# Designing a nanobody against Cmr5

The target is Cmr5, a CRISPR type III-B/RAMP module-associated protein from Pseudomonadota.

Target sequence: MTTQNLPTMDQERARFALARIEAISKKDAVIQAEVRRYINGLPALIHMNGLGQAMAFYRSKSKGDDKKETSHKLIYDILGLWLCGKDSKGRIFSSSNDLLAAITQSDMQHYMAAQNEAQAVLEWLKKFAVALLATEEAKHE

Starting nanobody, numbered sequentially along the chain: QVQLQESGGGLVQPGGSLRLSCAASGTIISSNLMGWYRQAPGKERELVASILSDGTIIYAESVEGRFTISRDNVKNTLYLQMNSLKPEDTAMYYCRDHTRKSWGQGTQVTVSS

Predicted complex (target, then binder):
């Protein structure tokens, strides 16, 4: 066994995920715990319902007061940045910066690529969320 | 209480090498997400390398192939081997325990002819 470098694409995913989770770790503990919990469940939601339905659900939970961040909005925006962002190494969609809009405009090949890429980057987001974000158990002490 | 003490910085010519050390106490680095960050004057602190508890290593693109992060779990010490140094590597280098959200005081690396 060696401590070898990750494949190039996994390096990009890990760098992105670490930066995003580290930013969340500076937010209040309630948001951290919610993000940790939601990220942990999101891969299964995508597996069961597909990326489109999962993101529509997250988008519906993201509507509300523009002055407040919601944990669903944070995660929706992270995946949007990765899959749609102009400078993103994980970019699948060029039609829109809004993830759900891009998904609804996509053909099957791009849709399936985005679903696979979302799962791949979520593995890193989940790993860092577990390592760095507050748990709900911290609120019971 | 977590304490992280960096050492090994200095002045070196382009193409040279340095090895940074971060001696840790009050934390067990093999159990944590550990890393090295750097900050050049007037710039934001940026990731250089991280190592996870399972041994997975992440490098910044700008240092990949030139820098190597490692740890000695017996000495509870994190290392950064820096080879093929360039003037743009000049910065204060910080040890980071991501898990404990702790920083070291930093050690200066200056690459100049």
């Amino acid at each position: 066994m060696t401590t070898q470098n990750l494949p190039t694409m996994d390096q990009e995913r890990a760098r992105f995920a670490l930066a995003r989770i580290e930013a969340i770790s500076k937010k209040d503990a309630v948001i951290q715990a919610e993000v940790r919990r939601y990220i942990n469940g999101l891969p299964a939601l995508i597996h069961m319902n597909g990326l489109g339905q999962a993101m529509a659900f997250y988008r519906s939970k993201s509507k509300g007061d523009d002055k407040k961040e919601t944990s669903h909005k944070l995660i929706y925006d992270i995946l949007g940045l990765w899959l749609c962002g102009k400078d993103s190494k994980g970019r699948i969609f060029s039609s829109s910066n809004d993830l759900l809009a891009a998904i609804t405009q996509s053909d099957m090949q791009h849709y399936m690529a985005a679903q696979n890429e979302a799962q791949a980057v979520l593995e890193w987001l989940k790993k860092f969320a577990v390592a760095l974000l507050a748990t709900e158990e911290a609120k019971h002490e | 209480q977590v304490q992280l003490q960096e050492s090994g910085g200095g002045l070196v010519q382009p193409g040279g090498s340095l090895r940074l050390s971060c001696a840790a106490s009050g934390t067990i680095i093999s159990s944590n997400l550990m890393g090295w960050y750097r900050q050049a004057p007037g710039k934001e602190r940026e990731l250089v390398a991280s190592i996870l508890s399972d041994g997975t290593i992440i490098y910044a693109e700008s240092v990949e192939g030139r820098f190597t992060i490692s740890r000695d779990n017996v000495k509870n010490t994190l290392y950064l081997q820096m080879n093929s140094l360039k003037p743009e590597d000049t910065a204060m280098y910080y040890c980071r325990d991501h898990t404990r959200k702790s920083w070291g005081q930093g050690t200066q690396v200056t690459v100049s002819s």

All structures and binding effects here, however believable, are computed rather than measured.

## L52D and G55R

Predicted affinity decreases sharply from the starting design, our first parent. The binder's L52, in CDR2, rests against target K127 and F128, while G55 has no stable contact. The mutant cannot be placed reliably, perhaps because a charged aspartate suits the F128 ring poorly, though the arginine may also contribute.

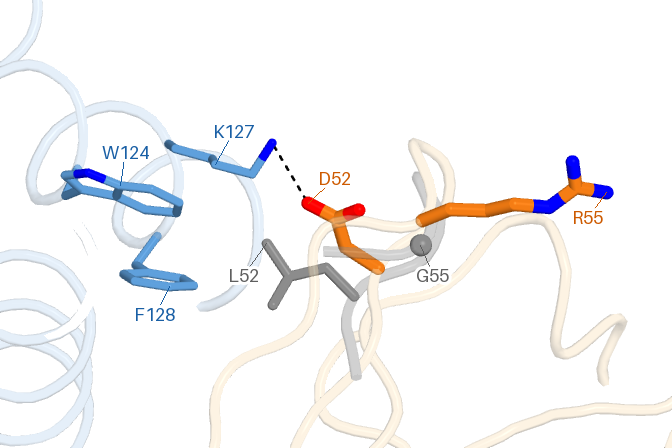
L52D and G55R near target W124, K127 and F128, with old side chains gray, new ones orange and target residues blue. These views use one predicted model apiece and draw its polar contacts as dashes; the description keeps to bonds found in a majority of the models.

## I57T and H98L

This mutant ranks higher and becomes the parent. In CDR2, position 57 keeps its backbone hydrogen bond to target Q11. In CDR3, H98 lies against target L18 and hydrogen-bonds to E22, whereas leucine only grazes those residues and L132. These contacts do not explain the gain.

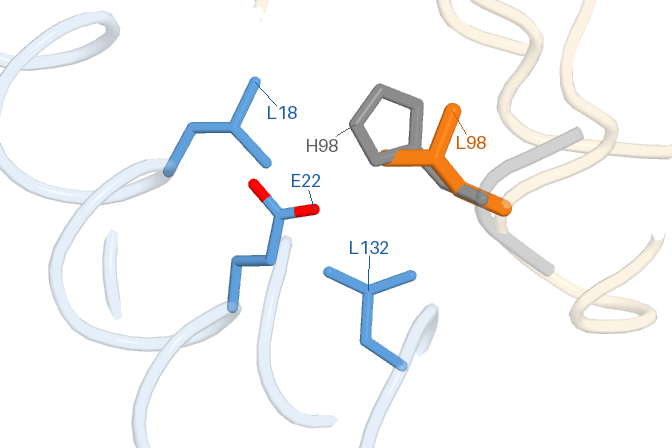
H98L beside target L18, E22 and L132.

## I58L and T99Q

The pair comes out behind in the prediction. I58 in CDR2 fits against target A14, R15 and F128, but leucine meets Q11 and A14, and binder T56 loses target W124. In CDR3, Q99 settles on target A131, which threonine only brushes. Isoleucine's shape may matter for reaching F128.

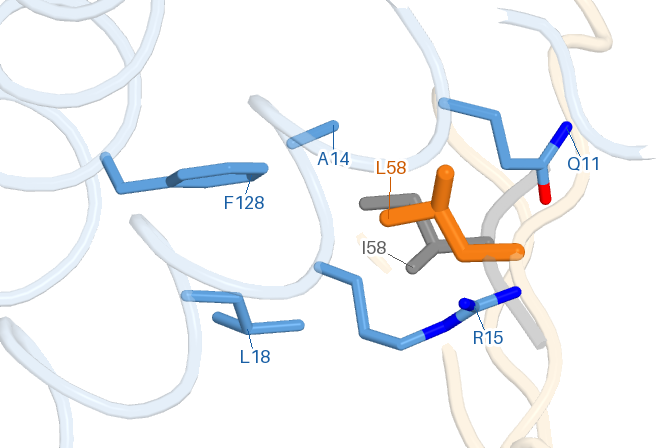
I58L among target Q11, A14, R15, L18 and F128.

## L52E and I58N

The mutant ranks far lower, with no dependable model of the complex. Both original CDR2 side chains touch target F128, so making one charged and the other polar probably strips hydrophobic cover from that ring.

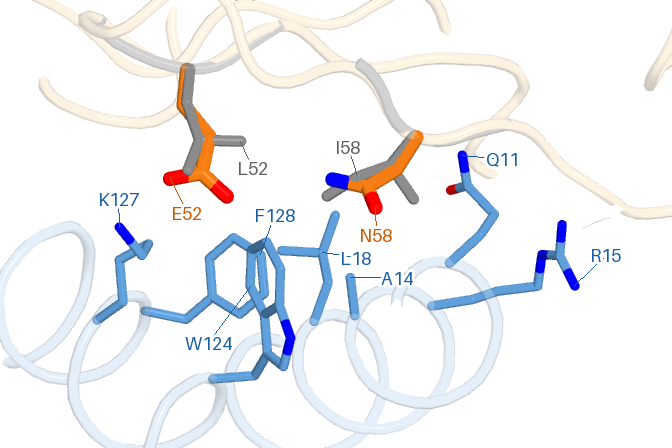
I58N and L52E laid onto the parent's pose, with target Q11, A14, R15, W124, K127 and F128.

## L33Y and S53D

Predicted affinity increases, and both substitutions carry forward. In CDR1, tyrosine keeps leucine's contacts with target F128 and L132 and adds A131, suggesting that a broad ring covers this nonpolar helix surface better. Position 53 in CDR2 has no lasting contact before or after, although its contribution cannot be separated out.

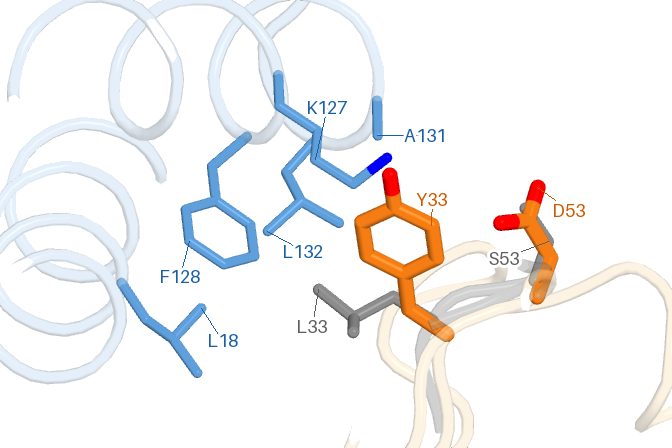
L33Y and S53D near target K127, F128, A131 and L132.

## Y59D and K101R

Here predicted affinity decreases steeply. In CDR3, R101 replaces lysine's glancing contacts with hydrogen bonds to target Q32 and the L132 backbone. In CDR2, D59 gains a salt bridge to target R15 but loses the backbone hydrogen bond to Q11. Salt bridges from binder D54 to target K127 and binder E64 to target R15 also disappear, so the new contacts may cost more than they add.

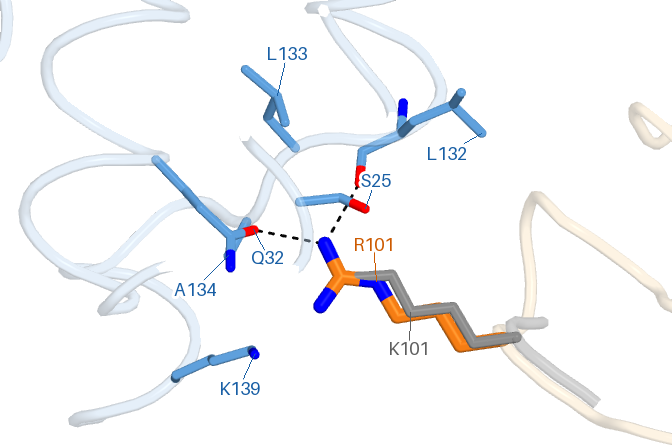
K101R with target S25, Q32 and L132.

## L52I and T99V

This mutant comes out ahead in the prediction and takes over as parent. Isoleucine retains leucine's contacts with target K127 and F128 and also reaches W124, plausibly a snugger hydrophobic fit. V99, like threonine, only skims the target. Binder D53 takes over the salt bridge to target K127 from D54, and binder K101 gains a hydrogen bond to the target's L132 backbone.

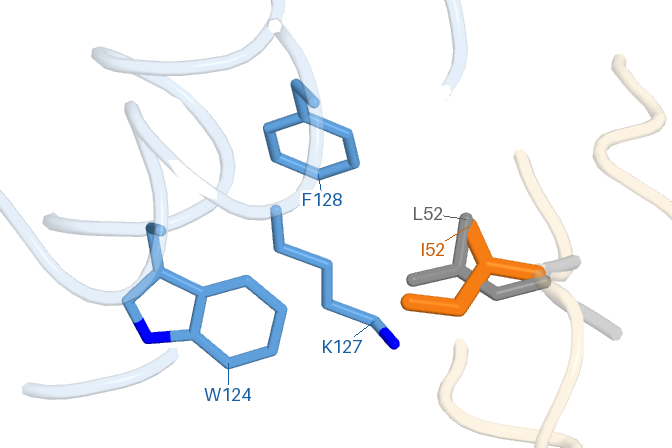
L52I against target W124, K127 and F128.

## Y33W and L98T

The pair ranks far lower. Tryptophan still meets target F128 and A131 but lacks Y33's contact with L132 and its hydrogen bond to K127. T98 touches target L132, as leucine does. The nanobody shifts, and CDR2 loses backbone hydrogen bonds to target Q4, possibly because the larger ring is hard to accommodate.

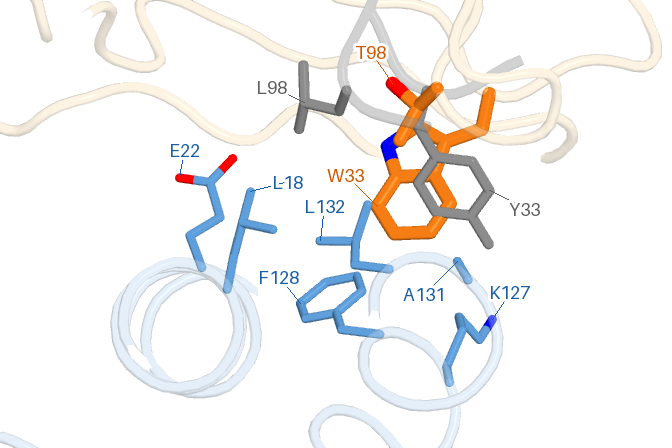
Y33W and L98T with target K127, F128, A131 and L132.

## V99Y and K101W

The prediction puts this mutant far behind, without a trustworthy binding pose. In the parent's CDR3, V99 lightly touches target A131 and L132, and K101 hydrogen-bonds to the L132 backbone. There may be too little room here for two large aromatics.

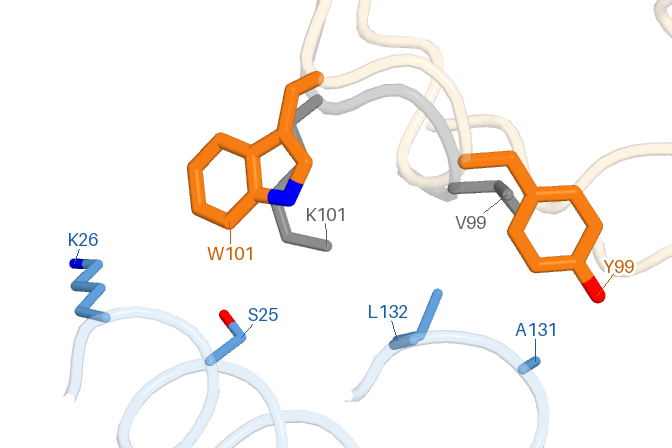
V99Y and K101W laid onto the parent's pose, near target S25, K26, A131 and L132.

## Y33E and S50G

Predicted affinity decreases greatly, and no convincing complex emerges. Glutamate would bring charge to target F128, A131 and L132, the nonpolar patch that Y33 covers. S50 in CDR2 only grazes target L18, but glycine could loosen the binder's backbone.

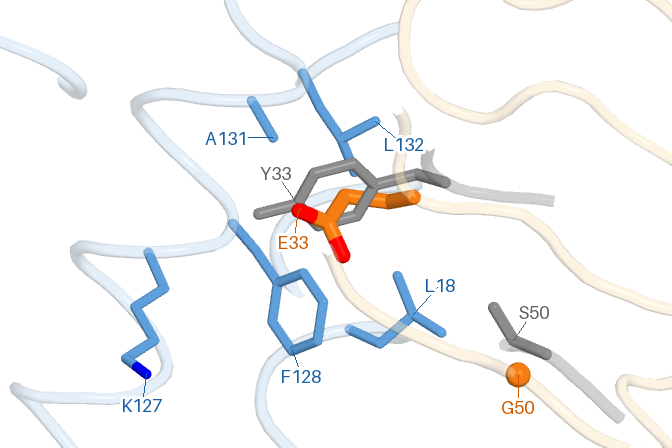
Y33E and S50G near target L18, K127, F128, A131 and L132.

## Y33F and T56S

The mutant ranks about level with the parent, which is kept. Phenylalanine lies against target K127, F128 and A131 without tyrosine's hydrogen bond. In CDR2, serine trades threonine's contact with target L6 for a faint one with W124. Unless the substitutions offset each other, the ring at position 33 seems to matter more than its hydroxyl.

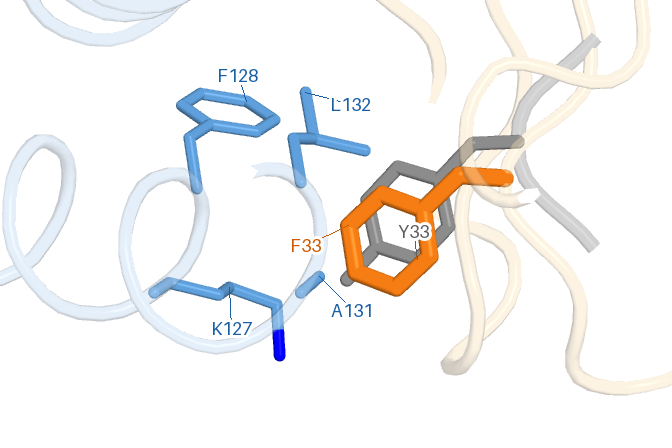
Y33F beside target K127, F128, A131 and L132.

## I51V and G55S

These CDR2 substitutions decrease predicted affinity. I51 brushes target T2 and T3, and G55 forms a backbone-to-backbone hydrogen bond with target Q4. Neither replacement holds a contact, and neighboring binder residues lose contacts with target T3, Q4 and L6. Glycine may allow a turn that suits this N-terminal loop.

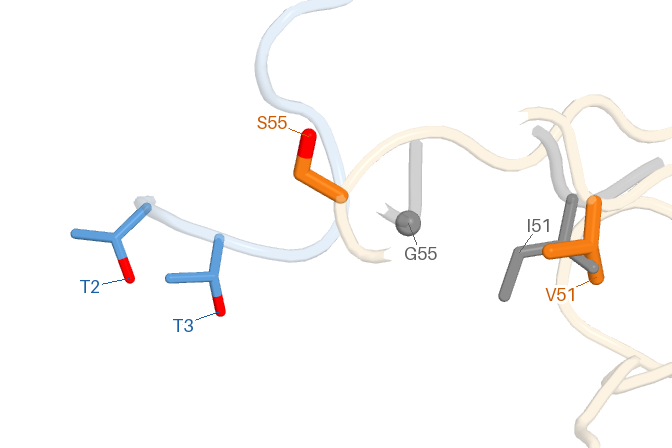
G55S and I51V near target T2 and T3.

## D53A and V99I

This pair ranks lower. Alanine removes the salt bridge from binder D53 to target K127, while I99 makes the same faint contacts as valine with target A131 and L132. The missing charge pair is the likelier cause.

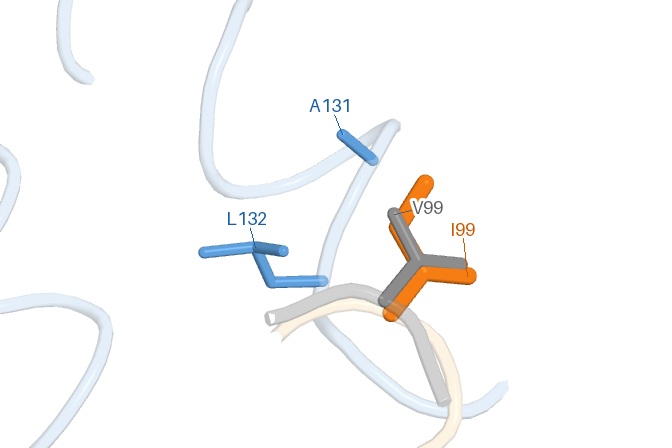
V99I beside target A131 and L132.

## D53Y and Y59E

The mutant comes out far behind in the prediction. Y53 offers target K127 only a light touch in place of a salt bridge. E59 keeps the backbone hydrogen bond to target R15 but, like D59 earlier, loses the one to Q11. The pose moves and binder I52 leaves target K127 and F128, so either substitution could be unsettling CDR2.

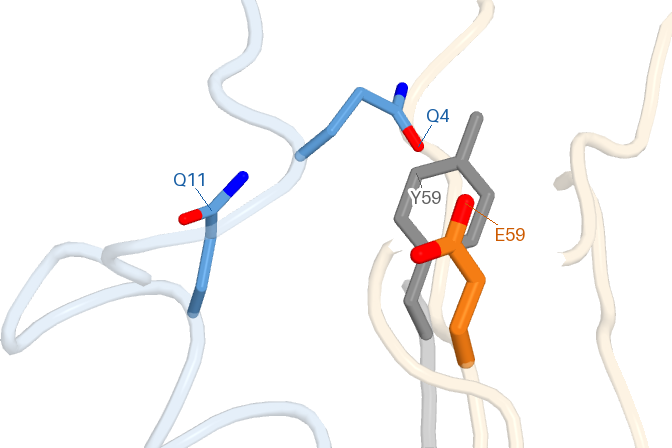
Y59E with target Q4 and Q11.

## D54N and L98W

A large decrease in predicted affinity follows. W98 reaches target L18 and E22 as well as leucine's partner L132, but the nanobody changes position. N54 loses aspartate's backbone hydrogen bond to target Q4 and merely skims K127, while binder residues 55 to 57 lose contacts with the target's N-terminal loop. Extra bulk in CDR3 may lever CDR2 out of place.

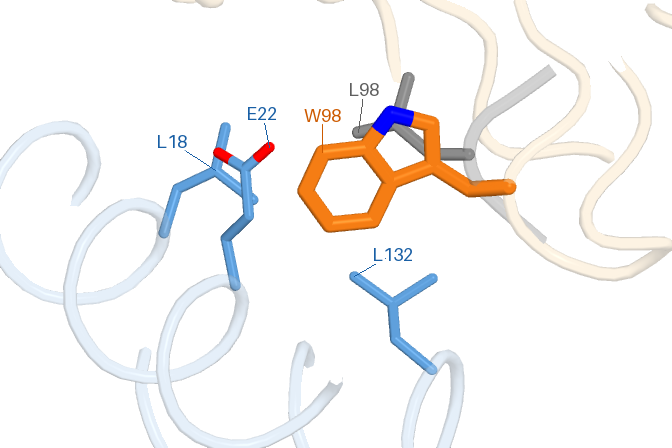
L98W among target L18, E22 and L132.

## S50R and T57Y

This mutant ranks far lower and has no reliable pose. In the parent, T57 nestles against target T3 and hydrogen-bonds with Q4 and Q11, while S50 sits close to target L18. Both replacements are much larger and probably crowd the interface.

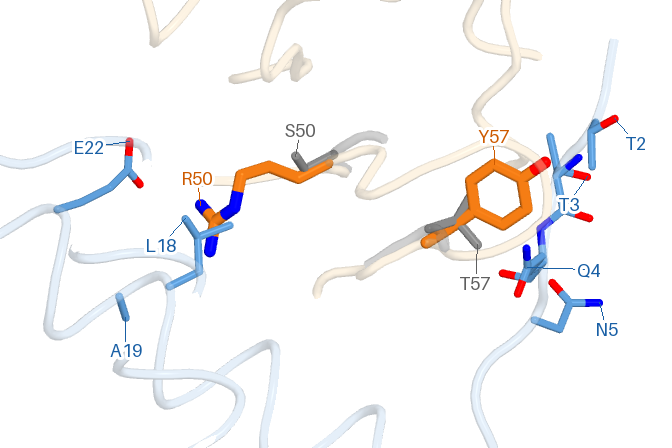
T57Y and S50R laid onto the parent's pose, near target T3, Q4, L18 and E22.

## I52F and R96Y

Predicted affinity decreases markedly. F52 keeps isoleucine's contact with target F128 but loses W124 and K127. In CDR3, Y96 hardly reaches target E22, with which arginine forms a salt bridge. Poorer packing and the lost charge pair could both contribute.

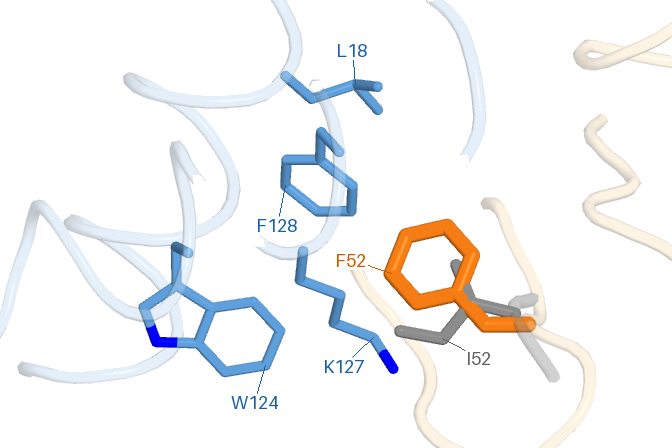
I52F with target L18, W124, K127 and F128.

## Y33D and I58R

The pair falls far behind in the prediction, and its placement is uncertain. Binder Y33 and I58 both lie against target F128, so the result again suggests that this surface tolerates charge poorly.

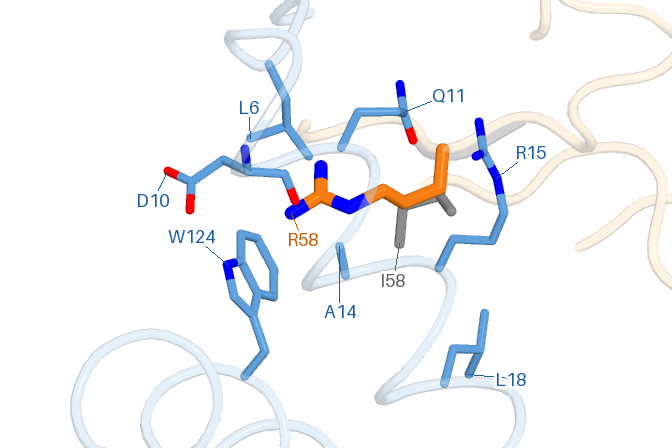
I58R laid onto the parent's pose, among target Q11, A14, R15, L18 and W124.

## The final design

The best design is the parent that emerges from L52I and T99V. It carries L33Y, L52I, S53D, I57T, H98L and T99V, ranks far higher than the start, and has a confidently predicted interface.

Final sequence: QVQLQESGGGLVQPGGSLRLSCAASGTIISSNYMGWYRQAPGKERELVASIIDDGTTIYAESVEGRFTISRDNVKNTLYLQMNSLKPEDTAMYYCRDLVRKSWGQGTQVTVSS

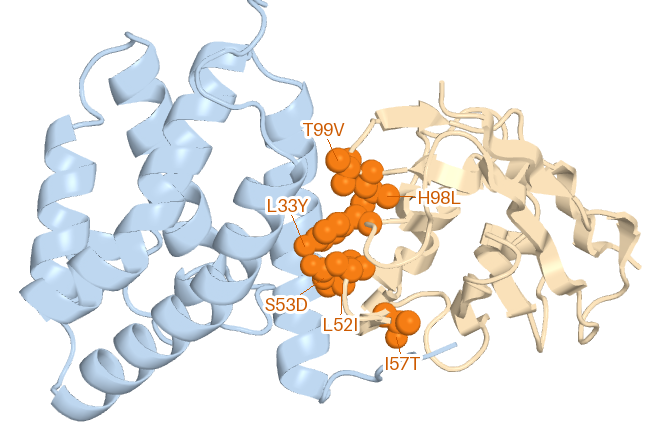
The whole final complex, with the target pale blue, the binder pale orange and side chains that differ from the start as orange spheres.

## What Cmr5 wants from a binder

Because the substitutions come in pairs, preferences at single positions are inferences. The predictions favor a hydrophobic core around target F128, with tyrosine or phenylalanine at binder position 33 and isoleucine at 52 and 58. Around it, they favor complementary charges: binder D53 for target K127, E61 and E64 for target R15, and R96 for target E22.

They also favor keeping CDR2's backbone hydrogen bonds to target Q4, Q11 and R15, with glycine at binder position 55, threonine at 57 and tyrosine at 59. The changes to avoid, by the same predictions, are charge at 33, 52 or 58, acidic residues at 59, tryptophan at 33, and bulky replacements at 50, 52, 57 or in CDR3, even when they add contacts of their own.